# Nanobody substitutions against Thermotoga maritima glucokinase

The nanobody covered a patch of *Thermotoga maritima* glucokinase where helices rich in lysine, arginine and acidic residues lay beside a proline-containing loop. All structures and binding outcomes here were predictions, with no affinity measurements behind them.

Target sequence: MPKLKLIGVDLGGTTFSVGLVSEDGKILKKVTRDTLVENGKEDVIRRIAETILEVSDGEEAPYVGIGSPGSIDRENGIVRFSPNFPDWHNVPLTDELAKRTGKKVFLENDANAFVLGEKWFGAGRGHDHIVALTLGTGIGGGVVTHGYLLTGRDGIGAELGHVVVEPNGPMCNCGTRGCLEAVASATAIRRFLREGYKKYHSSLVYKLAGSPEKADAKHLFDAARQGDRFALMIRDRVVDALARAVAGYIHIFNPEIVIIGGGISRAGEILFGPLREKVVDYIMPSFVGTYEVVASPLVEDAGILGAASIIKERIGG

Starting nanobody: EVQLVESGGGLVQPGGSLRLSCAASGFAFQWYDMDWVRQAPGKGLEWVSEISVDSGYTEYPDSVKGRFTISRDNAKNTLYLQMNSLRPEDTAVYYCARWDYDRSSGEYTFDVRGQGTLVTVSS

Backbone model:
């Protein structure tokens, strides 16, 4: 009984990765290349297509899922625009890749691909009501409700990282203040650590990092585990921001599970313990005990797995 | 909008005491280090005190150290400055400030929003 293998493409502004994925979510082959956006969209598309063919050589893999940053038209396989690809305007990405590879190609936004990866391969398996966040350079998110990806009227719904958690708080790259992303992302943590150095230069965070310029979330959580006062202050701010956002998602979506991925989620119980406790402070009593908050089991390969899961969603569903 | 409302100023004799208050609203007060600054007649802003979010760090310039005590009540969104052993040179308008990044200058600066509260120390 031959099981088809899946091809997942994780498209980023700096690099893209192509993976050959078993039906049960194991990465069998993986190739990463520089995106080289400056060479123009034709070069990027050609190099993605070449890499797809390289990864699938000798394999029965007729389908490709591709997760892309930016605004997408998933029905027609078009990237409308992306800050990562300034020259990309209504690029018919799936058609262009299909011509070059002979494969059927499906497109989804990268944050939505993440929640699909959790649904098909991660902690979301067996659940019809899922909220997922990825805490990285920015905060991406996605929602599955009644077993279906929530996309909204224009396909841009579920921008979970941009709910406001601190009125008049830190400036967000989206142009507003106080978004979850501006407080709880890896970028936000690095900024708080750089800003705090003048006052808190004796903190263990800076000893662990070697300098304020190198201080990041890993150093923060390592110092917090050792009781460092400054690290705990920042951890508490991050936890409060996440708890406020998660409480909102719980009230709106009534999820079975809230899955948190990305590099920050590796902090473990120094983050998740206080987070689970603090969420209870912000929810109606009727929601207590209706959800779980867990770390994503999908590690560095979440992008490829999310992209591959697009295939399962479009064909299997 | 961010609002900072200072109160508690007045006329006092040298050696006297005053307690200033700053009512904060429009932002998550508990996550911001807060400062007192003052402006004497004809002078620029002078830093007076700073307190961390959890009150575990306080700092004062030599000119007020030992005489002034900064404190905060995060449940009430209020910042305080207890001023003892007041001197004529403490005469100024006192402002509370949120320490904030000013993108136009690329520097951290005091985010002074209120009208301040006048403290006059004279015989």
């Amino acid at each position: 009984m031959p099981k088809l293998k899946l091809i997942g493409v994780d498209l980023g502004g700096t690099t893209f990765s192509v993976g050959l994925v078993s039906e049960d979510g194991k990465i069998l082959k993986k190739v990463t290349r520089d995106t080289l956006v400056e060479n123009g969209k034709e070069d990027v598309i050609r190099r993605i297509a070449e890499t797809i063919l390289e990864v699938s050589d000798g394999e029965e893999a007729p389908y490709v899922g591709i997760g892309s940053p930016g605004s997408i038209d998933r029905e027609n396989g078009i990237v409308r625009f992306s800050p990562n690809f300034p020259d990309w305007h209504n690029v018919p990405l799936t058609d262009e890749l299909a011509k070059r590879t002979g494969k059927k190609v499906f497109l989804e936004n990268d944050a939505n691909a993440f929640v699909l990866g959790e649904k098909w391969f991660g902690a979301g398996r067996g659940h019809d009501h899922i909220v997922a966040l990825t805490l990285g350079t920015g905060i991406g998110g996605g929602v599955v409700t009644h077993g279906y990806l929530l996309t909204g009227r224009d396909g841009i719904g579920a921008e979970l990282g941009h709910v406001v958690v601190e009125p008049n708080g830190p400036m967000c790259n989206c142009g507003t203040r106080g978004c979850l992303e501006a407080v709880a992302s890896a970028t936000a943590i690095r900024r708080f650590l750089r800003e705090g150095y003048k006052k808190y230069h004796s903190s263990l965070v800076y000893k662990l990092a070697g300098s304020p310029e190198k201080a990041d979330a890993k150093h923060l959580f390592d110092a917090a585990r050792q009781g460092d006062r400054f690290a705990l202050m920042i951890r508490d701010r991050v936890v409060d921001a996440l708890a406020r956002a998660v409480a909102g998602y719980i009230h709106i979506f009534n999820p079975e599970i809230v899955i948190i991925g990305g590099g920050i989620s590796r902090a473990g119980e120094i983050l998740f313990g206080p987070l689970r406790e603090k969420v209870v402070d912000y929810i109606m009593p009727s929601f207590v005990g209706t959800y779980e908050v867990v770390a994503s089991p999908l590690v560095e390969d979440a992008g490829i797995l999310g992209a591959a899961s697009i295939i399962k969603e479009r064909i299997g569903g | 909008e961010v609002q900072l409302v200072e109160s508690g100023g007045g006329l006092v004799q040298p050696g006297g005491s005053l307690r200033l208050s700053c009512a904060a609203s429009g932002f998550a007060f508990q996550w911001y280090d807060m400062d007192w600054v003052r402006q004497a007649p004809g002078k620029g802003l002078e830093w007076v005190s700073e307190i961390s979010v959890d009150s575990g760090y306080t700092e004062y310039p030599d000119s007020v150290k030992g005489r002034f005590t900064i404190s905060r009540d995060n449940a009430k969104n209020t910042l305080y400055l207890q001023m003892n052993s007041l001197r004529p040179e403490d005469t100024a308008v006192y402002y509370c400030a949120r320490w904030d990044y000013d993108r136009s200058s690329g520097e951290y600066t005091f985010d002074v929003r209120g009208q301040g509260t006048l403290v006059t120390v004279s015989s």

Residues are numbered sequentially along each chain, not by an antibody scheme. Each candidate was made from, and compared with, the baseline: the best design up to that point.

## Val53Trp

Val53Trp, in CDR2, was predicted to weaken binding and was dropped. Valine had rested against target Met233. With tryptophan, the complex could not be modelled reliably, so crowding by the larger ring was only a possible explanation.

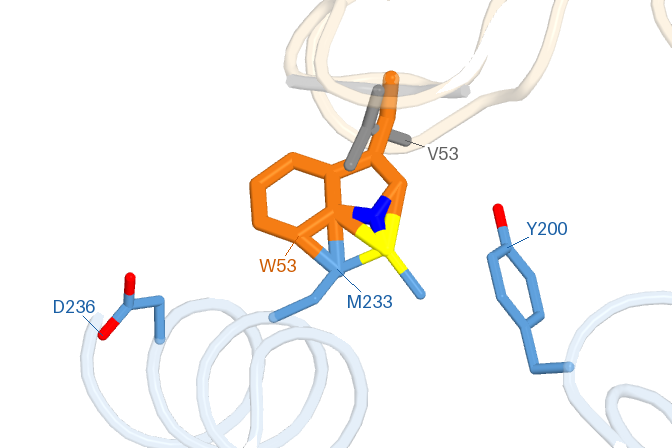
Val53Trp near target Tyr200, Met233 and Asp236, with the old side chain gray, the new one orange and target residues blue. Only one of the repeated predictions is pictured each time, with dashes for its possible hydrogen bonds; the description keeps to bonds found in a majority of the models.

## Val53Phe/Tyr57Asp

The CDR2 pair Val53Phe/Tyr57Asp came out level in the prediction and was not kept. Phenylalanine retained the contact with target Met233 and also reached Tyr200 and Phe230. Binder Tyr57 had lain against target Lys199, which aspartate only grazed. A gain may have offset a loss, but neither substitution was tested alone.

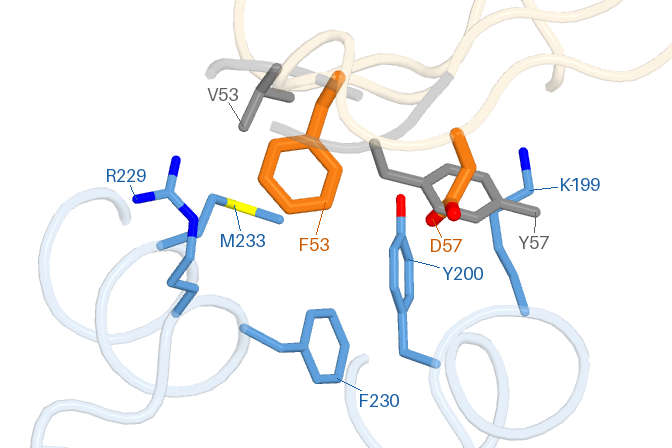
Val53Phe/Tyr57Asp with target Lys199, Tyr200, Phe230 and Met233.

## Ala28Ile/Val53Met

Ala28Ile/Val53Met came out far ahead in the prediction and became the baseline. In CDR1, alanine had scarcely reached target Pro167, whereas isoleucine fitted against both Glu166 and Pro167. In CDR2, methionine preserved the contact with target Met233. Binder Tyr32 lost its hydrogen bond to target Glu166. Both larger side chains plausibly buried more nonpolar surface, although this candidate could not divide the credit between them.

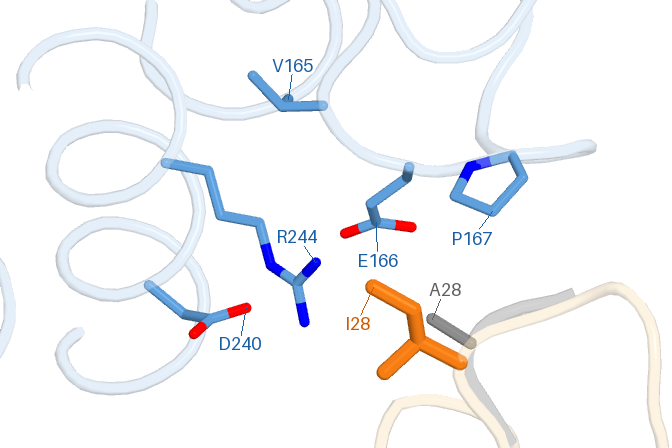
Ala28Ile with target Val165, Glu166 and Pro167.

## Phe27Asp

With Phe27Asp in CDR1, the nanobody was far less likely to bind, by the model, and the baseline stood. Phenylalanine had only brushed target Pro167, and the variant gave no dependable binding geometry, so contacts did not explain the result. An aromatic residue here often supports the fold of CDR1, a role that aspartate would fill poorly.

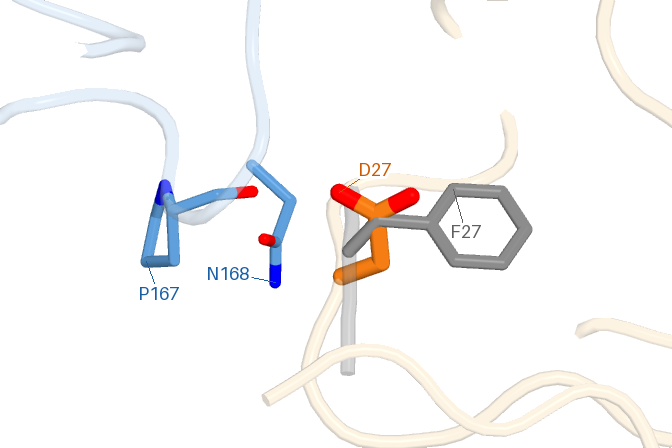
Phe27Asp beside target Pro167 and Asn168.

## Glu50Tyr

The predicted effect of Glu50Tyr, in CDR2, was strongly negative, so glutamate stayed. It had pressed against target Lys199 and formed a salt bridge, a close pairing of opposite charges. Neutral, bulky tyrosine could not supply that pairing. This was a plausible cause, but the variant's placement was too uncertain to confirm it.

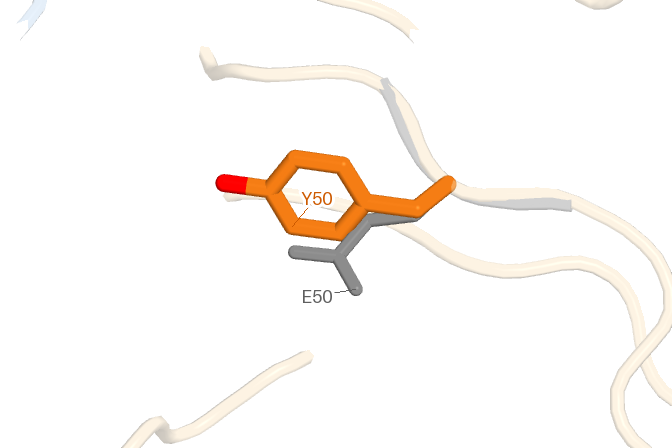
Glu50Tyr, with the old binder laid onto the new pose.

## Trp99Thr

Trp99Thr, in CDR3, was predicted to be harmless but offered no advantage and was set aside. Tryptophan had made no consistent target contact, and threonine just skimmed target Lys199. Elsewhere, binder Tyr101 settled against target Glu195, while binder Asp100 lost a salt bridge to target Arg177. The large ring appeared dispensable.

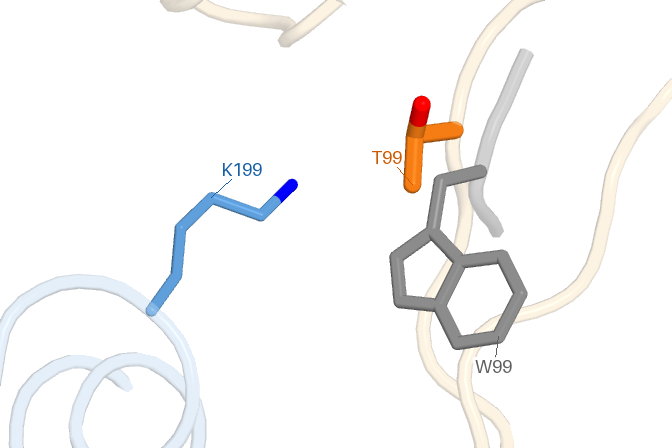
Trp99Thr near target Lys199.

## Tyr32Val

Tyr32Val, in CDR1, probably came out behind in the prediction and was not adopted. Tyrosine had lightly touched target Arg237 and the target loop around Asn168, while valine made no lasting contact. Binder Tyr108 also lost its hydrogen bond and packing with target Glu195, suggesting that the ring at 32 helped position other parts of the interface.

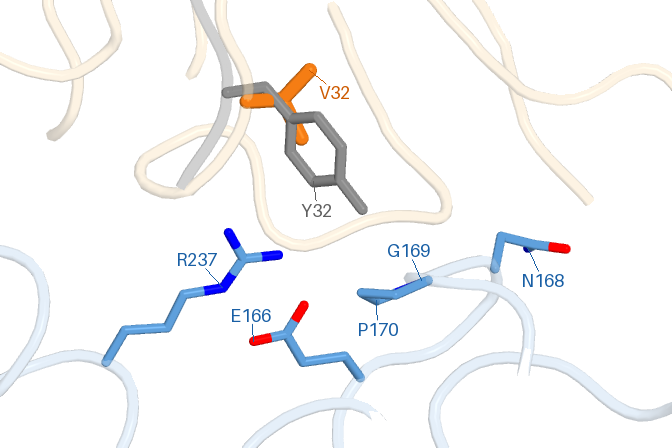
Tyr32Val with target Glu166, Asn168, Pro170 and Arg237.

## Trp99Glu

Trp99Glu was predicted to strengthen binding and joined the baseline. Where tryptophan had lacked a steady partner, glutamate formed a salt bridge with target Lys199, alongside binder Asp33 and Glu50. Binder Tyr32 regained its hydrogen bond to target Glu166, although binder Asp100 lost its bridge to target Arg177. Since threonine had made no difference, the benefit probably came from adding the charge more than from removing the ring.

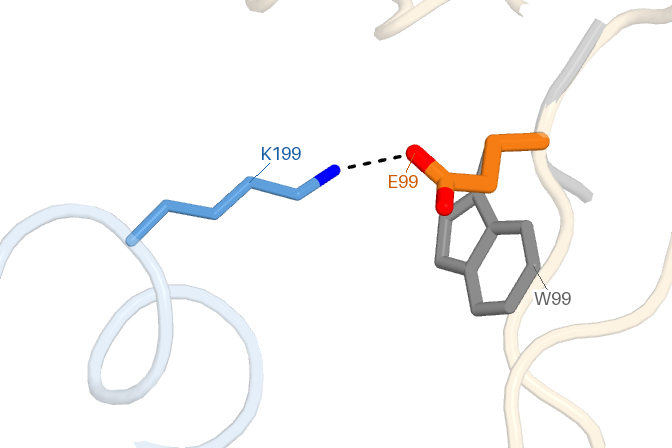
Trp99Glu near target Lys199.

## Arg103Gln

The predicted effect of Arg103Gln, in CDR3, was neutral, leaving the baseline unchanged. Arginine had made only glancing contact with target Asn173, and glutamine did likewise with target Met171 and Arg191. Binder Glu107 gained a salt bridge to target Lys198, while binder Met53 lost its packing against target Met233. Removing the positive charge alone seemed to achieve little.

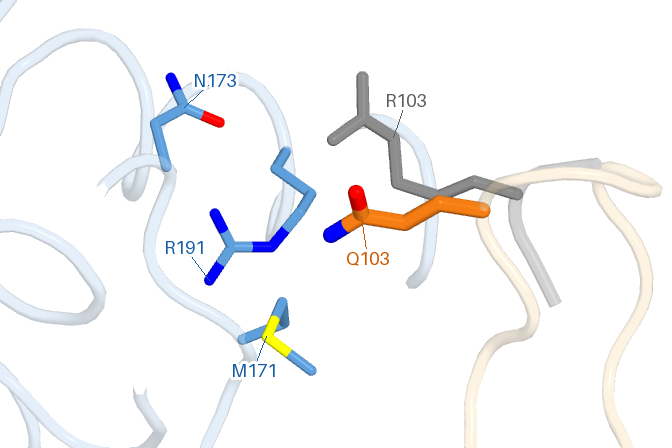
Arg103Gln with target Met171, Asn173 and Arg191.

## Met53Val

Met53Val, which restored the starting residue, was predicted to be harmful, so methionine remained. Both side chains touched target Met233. With valine, however, binder Trp31 lost a backbone hydrogen bond to target Arg237, and binder Tyr57 no longer rested on target Lys199. This single substitution isolated a contribution from methionine, whose length and flexibility may have let neighboring residues seat better.

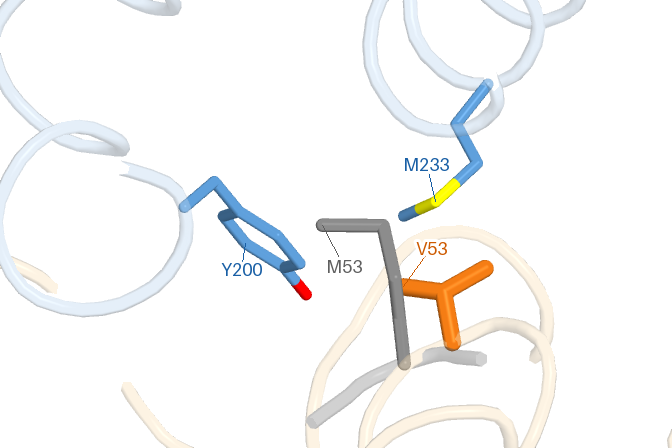
Met53Val beside target Tyr200 and Met233.

## Arg103Asp

Arg103Asp left the nanobody about as likely to bind, by the model, and was not carried forward. Unlike the loosely engaged arginine, aspartate formed a salt bridge with target Arg191, but it also sat near the negatively charged target Glu195. Attraction and repulsion may have cancelled. New contacts from binder Ile28 to target Arg244 and from binder Trp31 to target Asp240 brought no evident net gain.

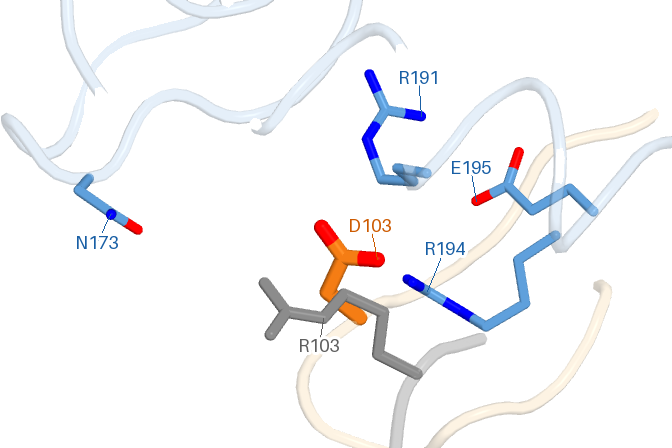
Arg103Asp with target Arg191, Arg194 and Glu195.

## Arg103Glu

Arg103Glu came out slightly ahead in the prediction and became the baseline. In place of arginine's faint contact with target Asn173, glutamate lay along target Arg191 and formed a salt bridge with target Arg194. Being one methylene longer than aspartate, it apparently reached a positive partner without coming as close to target Glu195.

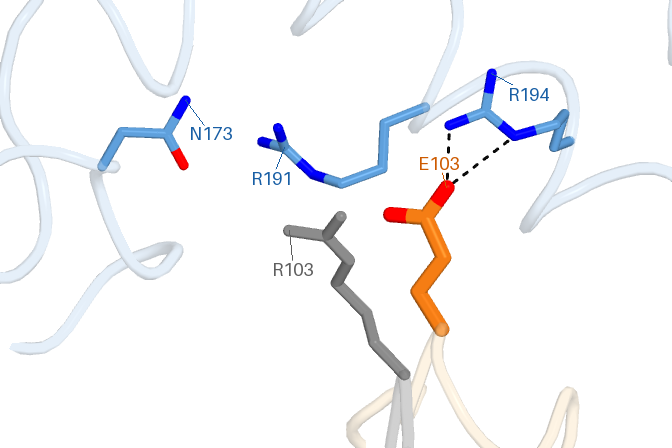
Arg103Glu with target Asn173, Arg191 and Arg194.

## Glu99Asp

Glu99Asp was predicted to weaken binding, and glutamate was retained. Both acids formed a salt bridge with target Lys199, so the bridge alone did not explain the difference. Binder Asp33 gained a hydrogen bond to target Tyr200, but binder Tyr32 lost its bond to target Glu166, and binder Tyr57 lost its packing against target Lys199. The shorter side chain may have held its bridge by shifting the surrounding interface.

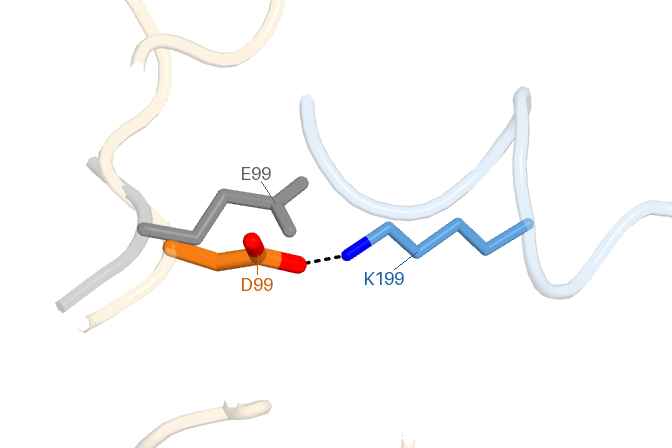
Glu99Asp near target Lys199.

## Arg98Ile

For Arg98Ile, in CDR3, the predicted effect was negative, and the baseline stood. Arginine had hydrogen-bonded to the backbone of target Asn168 despite lying near the like-charged target Arg177. Isoleucine made no stable contact, and binder Tyr32 lost its hydrogen bonds to target Glu166 and Arg237. These polar links seemed to matter more than relief from repulsion.

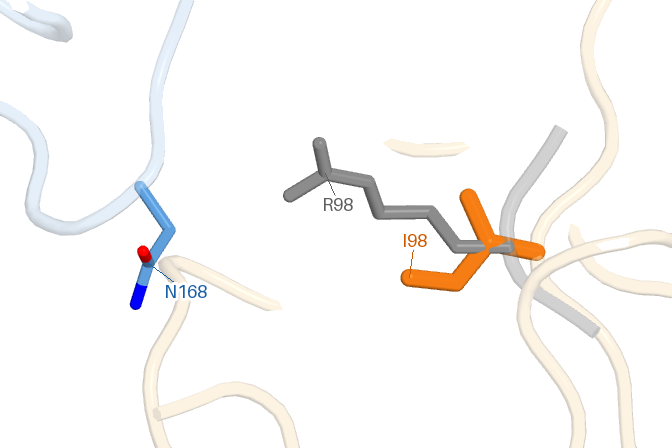
Arg98Ile beside target Asn168.

## Ala28Ile/Val53Met/Trp99Glu/Arg103Glu

The best design carried these four substitutions. It came out far ahead of the starting nanobody in the prediction, with a confidently modelled interface.

Final nanobody: EVQLVESGGGLVQPGGSLRLSCAASGFIFQWYDMDWVRQAPGKGLEWVSEISMDSGYTEYPDSVKGRFTISRDNAKNTLYLQMNSLRPEDTAVYYCAREDYDESSGEYTFDVRGQGTLVTVSS

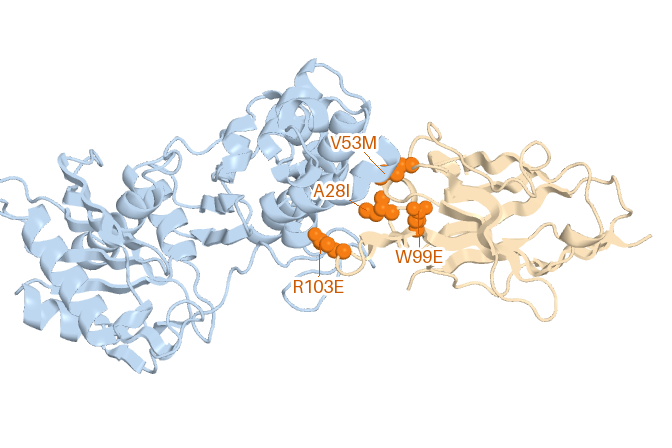
The whole final complex, with the target pale blue, the binder pale orange and side chains that differ from the start as orange spheres.

## What this target wants from a binder

The predictions favored acidic binder residues around target Lys199, at positions 33, 50 and 99, with glutamate preferred over aspartate at 99. Glutamate at 103, facing target Arg191 and Arg194, added a little. They also favored methionine at 53 against target Met233. Isoleucine at 28 fitted against target Pro167, though its separate contribution was untested.

The model favored keeping binder Phe27, Arg98 and probably Tyr32 along the target loop, even where direct contact looked slight. It disfavored tryptophan or valine at 53, aspartate at 27, tyrosine at 50 and isoleucine at 98. On this charged surface, side-chain reach appeared to matter along with the sign of the charge.